# Designing an antibody against an allene oxide cyclase barrel-like protein

The target is an actinomycete protein containing an allene oxide cyclase barrel-like domain; the sequence may cover just that domain. The binding site combines hydrophobic strand residues with neighbouring loops. All structures and outcomes here are computed, and none rests on a binding measurement.

Target: MATPIRLVSRRTRSTLPDMPTVGSTYVVLSDLFDDRGDAAGRGFATCSIVDVTAAGPVVAATMVLRLADGEIHYQRVFDRFGAYPRSGTGAILGGTGAYRDVLGEVEATWPDADQVDVVIHQVAGARG

Starting antibody Fv: VH: EVQLVESGGGLVQPGGSLRLSCAASGFTLSRYQMHWVRQAPGKGLEWVASIWPTFRVAYYADSVKGRFTISADTSKNTAYLQMNSLRAEDTAVYYCARAAGSFFDSDEREYWGQGTLVTVSS VL: DIQMTQSPSSLSASVGDRVTITCRASQSIEDELAWYQQKPGKAPKLLIYSASNLYSGVPSRFSGSRSGTDFTLTISSLQPEDFATYYCQQLYDAQYTFGQGTKVEIK

Predicted structure:
Amino acid sequence: MATPIRLVSRRTRSTLPDMPTVGSTYVVLSDLFDDRGDAAGRGFATCSIVDVTAAGPVVAATMVLRLADGEIHYQRVFDRFGAYPRSGTGAILGGTGAYRDVLGEVEATWPDADQVDVVIHQVAGARG
Amino acid sequence: EVQLVESGGGLVQPGGSLRLSCAASGFTLSRYQMHWVRQAPGKGLEWVASIWPTFRVAYYADSVKGRFTISADTSKNTAYLQMNSLRAEDTAVYYCARAAGSFFDSDEREYWGQGTLVTVSS
Amino acid sequence: DIQMTQSPSSLSASVGDRVTITCRASQSIEDELAWYQQKPGKAPKLLIYSASNLYSGVPSRFSGSRSGTDFTLTISSLQPEDFATYYCQQLYDAQYTFGQGTKVEIK
């Protein structure tokens, strides 16, 4: 595995409506910071409520991490809205610029409601 | 301050009906998952029903399906448990609870009411 | 249906003792398990969620762990306020099944 990329994401805007239904789509915007706490870019998420189960709403989301040297795109399902901390993984769809050959997974950890710790785990040798 | 207050418990004969209320204050009930949990005297906890009020999605324990209905009235910020065809084994303290976690809000705390006693006996 | 087998049904312990309580799920429930404490005449209080996450405000002497379908609640050094009944609950499916409970009593 290559060295992980570590980011901190802080939400700046959400368009989640007050009375959503299955099929509702909304946007979440965020600021990104590196592991030193310096500004690293912007995050853009498109979220869709695709189901509601006994465990709650199920949200499919695509995230775009726009960094200085390119973008990283990943997808995941959110279906654990319990007490913090929360965690989950997403599949990397690809990237642009410095990240054009990125493959692997993203680990996201919410220590609280205001922050997401994002770790991008690259598969070794993905670029060849 | 968040509070949940149950009411509507009492003595009822087998085959009878009773409606429990769970009045919520300090939060918008429709934005959280709500539960009813019961405990027979000297016994353990038994989950009864849950509802996601915004989505109008409800689930029931097998022991109460077809007899009990959970609902919520968002204008009154109140959840309900309609209990029909009551049996002696339904005798319990009934708690309402707001589940930990939140889809809508940053407040993810779990809260329980004080409970209301339902006694089903001849 | 998912069955939660909790053991022991009761135990006696002294202040300062390390106490362990176990739950076994009849099938995989991933990490979807919570632990509760209940004192007589009171509503239950959440201690642990997602098998191992300590709920806000709960003392650090409480911890939870999972090995496959076996889940453990540990109290590292029992305090007088910890004499209570403890329940596990699966949150994996819509039946939200509780274990039978474990009463922890003063020895």

Heavy-chain residues carry H:, light-chain residues L:, and target residues no prefix. Numbering is sequential along each chain.

Initially, CDR-H2 and CDR-H3 cover a patch including L16, P20, I49, P57 and F81, while the light chain meets A54, R80 and the A83–P85 loop. Each round modifies the running best and is compared with it.

## Round 1: H:G101T and H:F104L

These CDR-H3 mutations are predicted to weaken binding greatly. H:G101 originally skims the loop around G82, and H:F104 rests against L16 and P20. The variant has no reliable pose, so its contacts cannot explain the loss. Both mutations are dropped.

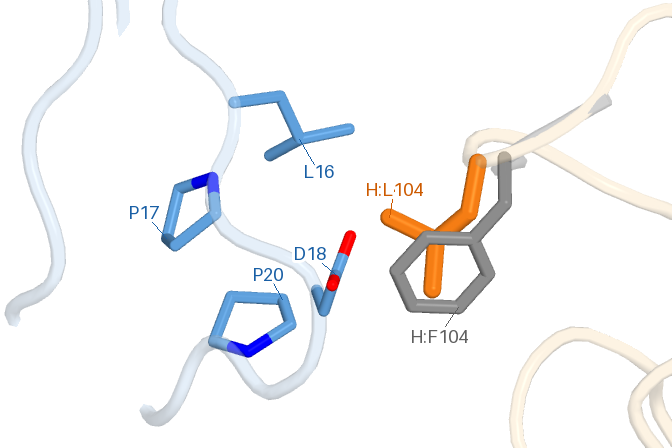
H:F104L beside L16, P17, D18 and P20, with the old side chain gray, the new one orange and target residues blue. In every panel, a dashed line is a polar contact in that particular model; the discussion ignores those that don't recur across predictions.

## Round 2: L:Y96K

L:Y96K, in CDR-L3, leaves predicted binding about level. Tyrosine both packs against A54 and hydrogen-bonds to its backbone; lysine keeps only the bond. The ring seems dispensable while that bond remains. Tyrosine stays.

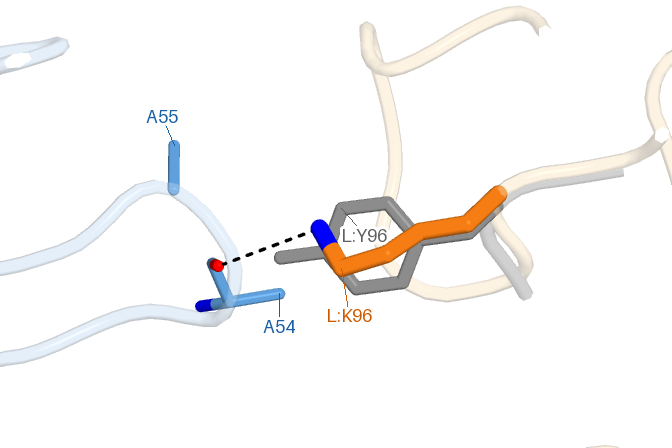
L:Y96K near A54 and A55.

## Round 3: H:A100M

H:A100M, in CDR-H3, is predicted to boost binding and enters the running best. Alanine grazes G82 and A83, and methionine makes no consistent contact. Nearby, H:F103 gains packing with Y26, while H:S102 loses hydrogen bonds to F81 and R86. The loop may settle differently, but the contacts do not clearly explain the gain.

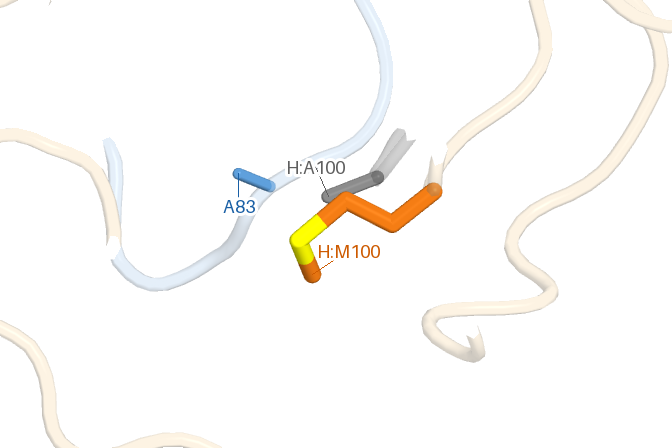
H:A100M near A83.

## Round 4: H:F104Y

Adding a hydroxyl to CDR-H3 with H:F104Y is predicted to diminish binding. Tyrosine keeps L16, meets D18 and hydrogen-bonds to the P17 backbone, but gives up P20. The new bond apparently does not repay the lost nonpolar packing, and phenylalanine is retained.

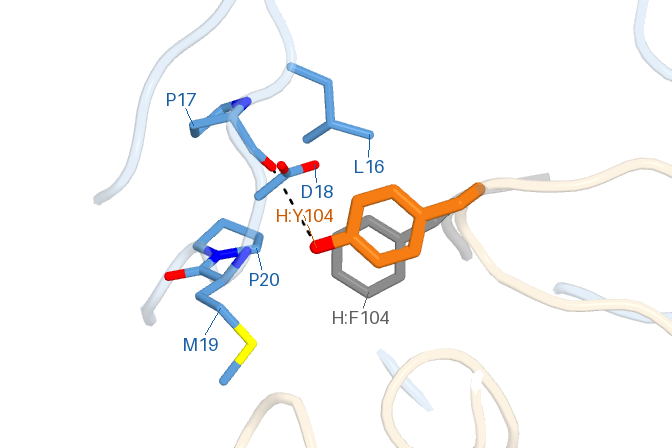
H:F104Y beside L16 and the P17–P20 stretch.

## Round 5: H:F103M and L:Y49I

This pair, in CDR-H3 and the light framework respectively, is inferior by the score and is discarded. H:F103 lies against L16, Y26, I49, P57, V59 and F81; methionine retains all but V59.

L:Y49 packs on A83 and hydrogen-bonds to the Y84 backbone, whereas isoleucine, shorter and without a hydroxyl, only brushes Y84. Hydrogen bonds from H:W52 to A54 and L:Y92 to R80 also disappear. Either mutation could be responsible.

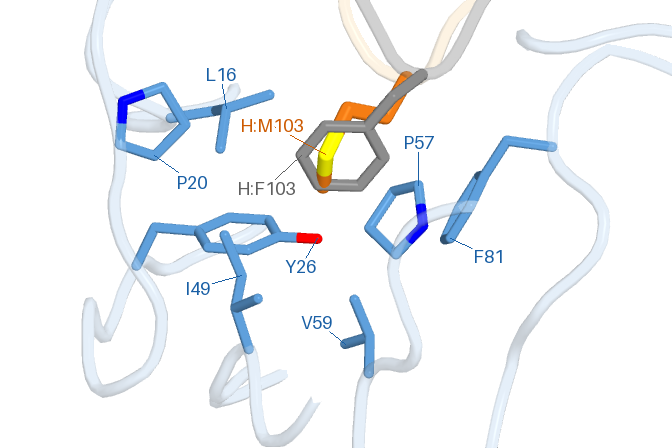
H:F103M among L16, P20, Y26, I49, P57, V59 and F81.

## Round 6: H:F103R

H:F103R is predicted to weaken binding drastically and is rejected. No dependable pose emerges. Phenylalanine occupies a hydrophobic pocket, where arginine would probably have to bury its charge without a partner.

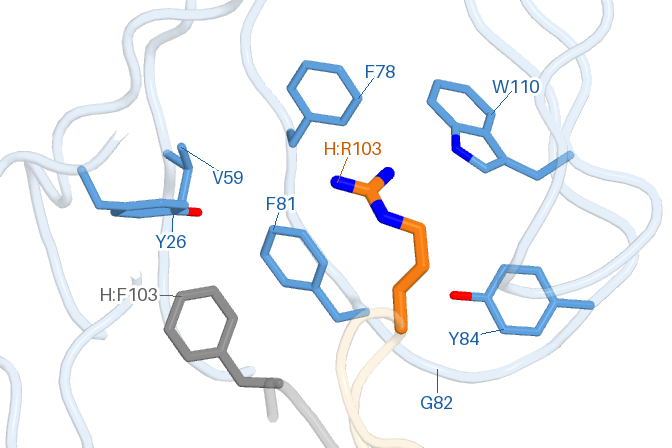
H:F103R laid onto the earlier design's pose, near Y26, V59, F78, F81, G82, Y84 and W110.

## Round 7: H:F55L and H:F103L

The double leucine variant is far inferior by the score, so both phenylalanines remain. In CDR-H2, H:L55 keeps P20, T21, V52 and P57 but loses I49. In CDR-H3, H:L103 holds only P57 and F81, and H:W52 also loses its bond to A54. Leucine is hydrophobic but may be too short to fill this surface; the two effects cannot be separated.

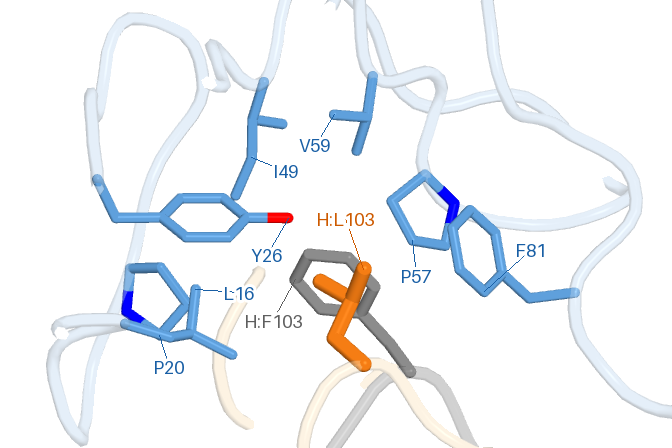
H:F103L among L16, P20, Y26, I49, P57, V59 and F81.

## Round 8: H:F103M and H:E108N

Together, these CDR-H3 mutations are predicted to strengthen binding, and both join the running best. Methionine again keeps the pocket contacts except V59. H:E108 simply packs against Y84, whereas asparagine packs against A83 and hydrogen-bonds to the Y84 backbone.

An amide can donate a hydrogen bond as well as accept one, which suits exposed backbone. Since H:F103M also appears in round 5, its partner mutation evidently matters, though neither is tested alone.

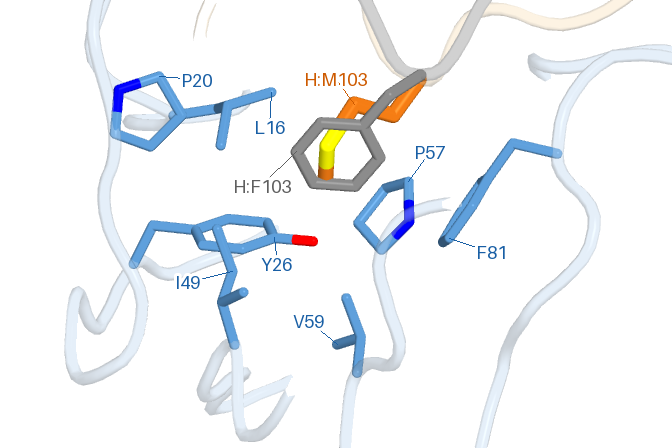
H:F103M surrounded by L16, P20, Y26, I49, P57, V59 and F81.

## Round 9: H:G101W and H:S106W

Placing these tryptophans in CDR-H3 is predicted to diminish binding, and neither is kept. Where glycine grazes G82, H:W101 packs against G56, P57, F81 and G82 and bonds to the F81 backbone. H:W106 adds Y84 to serine's contact with A113.

However, the L:E32 salt bridge to R86, the L:L91 backbone bond to R80 and the H:F55 contact with T21 are lost. The added bulk may disturb the fit elsewhere.

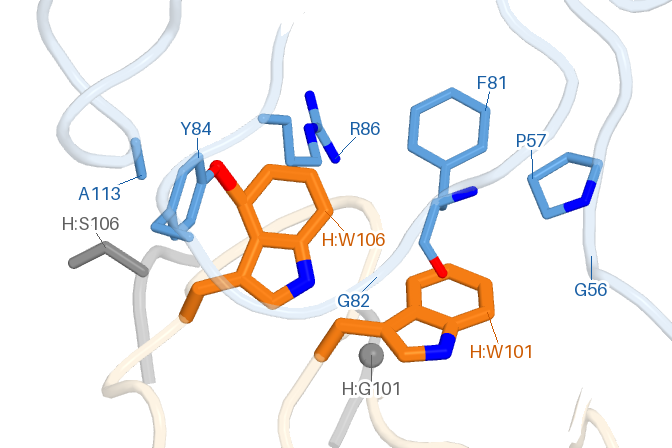
H:G101W and H:S106W with G56, P57, F81, G82, Y84, R86 and A113.

## Round 10: H:M100V and H:N108M

This CDR-H3 pair is predicted to weaken binding and is set aside. H:M100 now packs against A83, while the shorter valine merely skims G82. H:M108 lies along G82, A83 and Y84 but lacks asparagine's backbone bond, and L:Y49 loses A83. Reduced reach, lost polarity or both may account for the result.

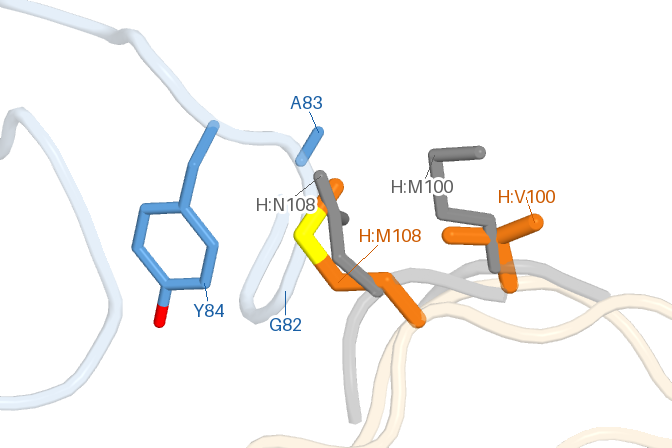
H:N108M and H:M100V beside G82, A83 and Y84.

## Round 11: H:M103L and H:N108D

These CDR-H3 mutations are predicted to diminish binding sharply, leaving the running best unchanged. Leucine loses methionine's contacts with Y26 and I49, again suggesting insufficient reach. Aspartate, lacking the amide donor, loses the Y84 bond and only grazes the loop. Light-chain links to R80 and R86 also go, and neither mutation can be singled out.

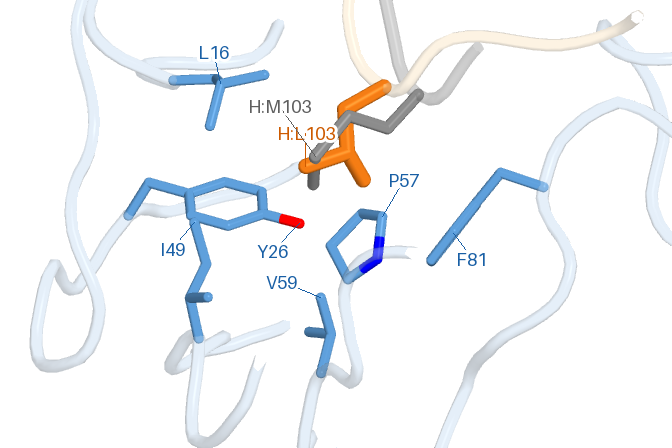
H:M103L among L16, Y26, I49, P57, V59 and F81.

## Round 12: H:T54I and L:Y96F

This combination is superior by the score and becomes the running best. In CDR-H2, isoleucine packs against M19 and P20 just as threonine does, plausibly matching their nonpolar side chains better. In CDR-L3, phenylalanine keeps the A54 packing without the hydrogen bond. The contacts show no clear gain, and the credit cannot be divided.

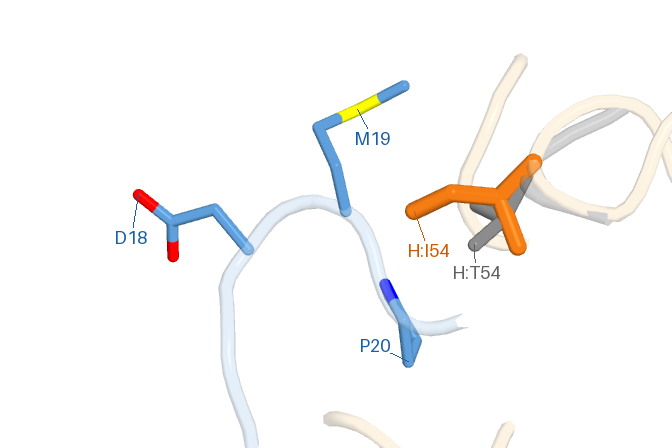
H:T54I beside D18, M19 and P20.

## Round 13: L:Y49I and L:F96Y

A large drop in binding is predicted for this pair, which is not adopted. L:Y96 regains its A54 bond. Framework L:I49 loses tyrosine's hold on A83 and Y84, and H:N108 loses its bonds to their backbone as well. With round 5, this casts suspicion on L:Y49I, although it is never isolated.

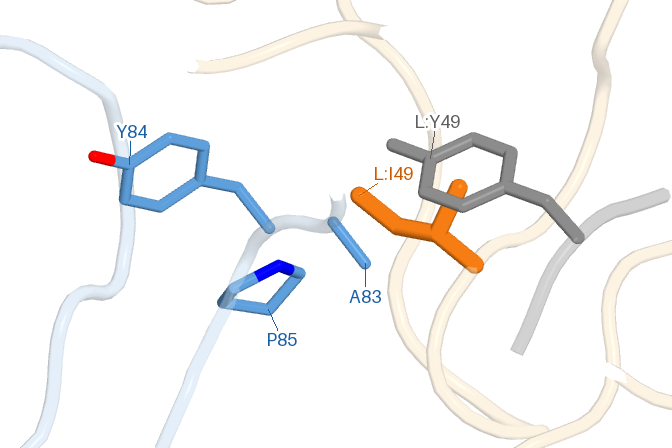
L:Y49I near A83, Y84 and P85.

## Round 14: H:S106G

H:S106G, in CDR-H3, makes little difference to predicted binding. Serine's packing against A113 fades to a glancing touch, while H:Y59 gains a bond to the V52 backbone. The A113 contact appears to contribute little. Serine stays.

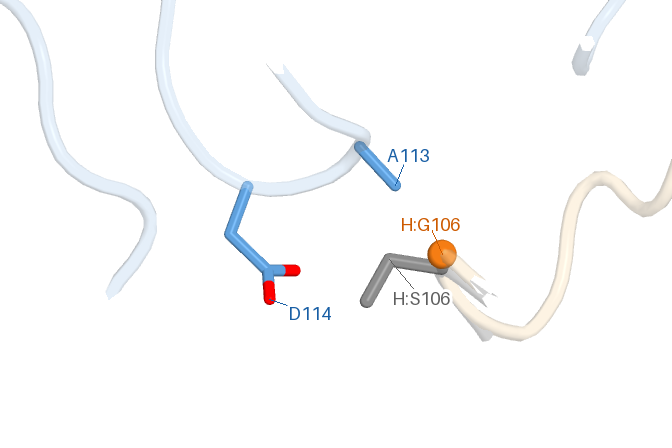
H:S106G near A113 and D114.

## Round 15: L:E32S and L:F96S

These serines, in CDR-L1 and CDR-L3, are predicted to weaken binding severely and are discarded. L:E32 forms a salt bridge with R80 and L:F96 packs against A54, but neither serine keeps a stable contact. Hydrogen bonds from H:W52, H:N108 and L:L91 vanish too. Removing both anchors probably loosens the wider interface.

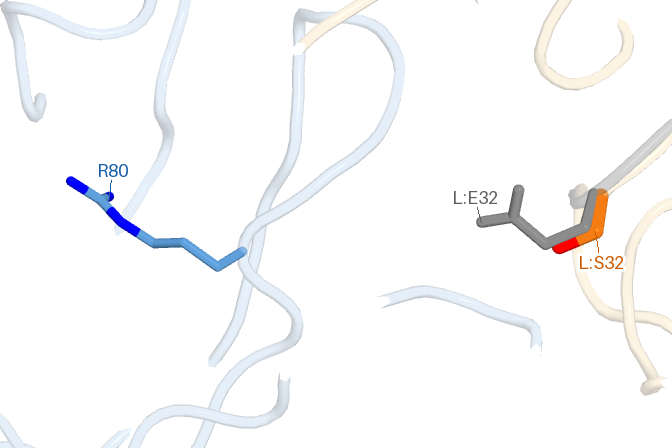
L:E32S near R80.

## The overall best design

The round 12 design is the overall best, carrying H:T54I, H:A100M, H:F103M, H:E108N and L:Y96F. Its interface is modelled with confidence, and it is predicted to bind far more strongly than the start.

Final sequence: VH: EVQLVESGGGLVQPGGSLRLSCAASGFTLSRYQMHWVRQAPGKGLEWVASIWPIFRVAYYADSVKGRFTISADTSKNTAYLQMNSLRAEDTAVYYCARAMGSMFDSDNREYWGQGTLVTVSS VL: DIQMTQSPSSLSASVGDRVTITCRASQSIEDELAWYQQKPGKAPKLLIYSASNLYSGVPSRFSGSRSGTDFTLTISSLQPEDFATYYCQQLYDAQFTFGQGTKVEIK

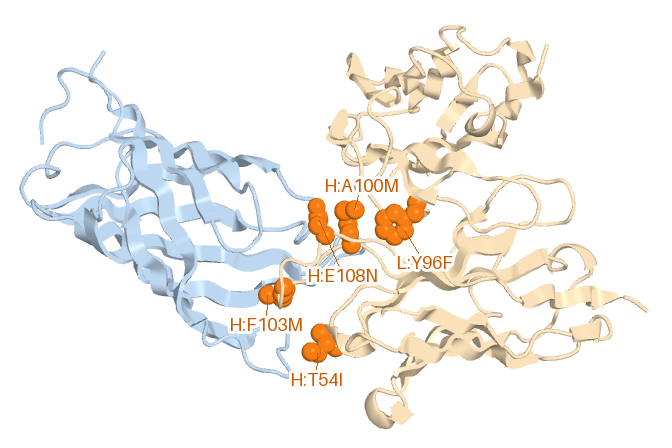
The final complex, with the target pale blue, the binder pale orange and side chains that differ from the start as orange spheres.

## What this target wants

On the hydrophobic patch, the predictions favor methionine or phenylalanine at H:103, phenylalanine at H:55 and H:104, and isoleucine at H:54 alongside L:F96. H:W52 covers V52 and A55–P57 throughout, though it is never varied.

Along A83 and Y84, they favor methionine at H:100 and side chains that bond to backbone, namely H:N108 and L:Y49. R80 pairs with acidic L:E32, and A54 appears to suit a ring or a long hydrogen-bond donor at L:96.

The predictions argue against arginine at H:103 and tyrosine at H:104. Less certainly, because these come in pairs, they disfavor leucine in the patch, isoleucine at L:49, methionine or aspartate at H:108, serines at L:32 and L:96, and tryptophans at H:101 and H:106.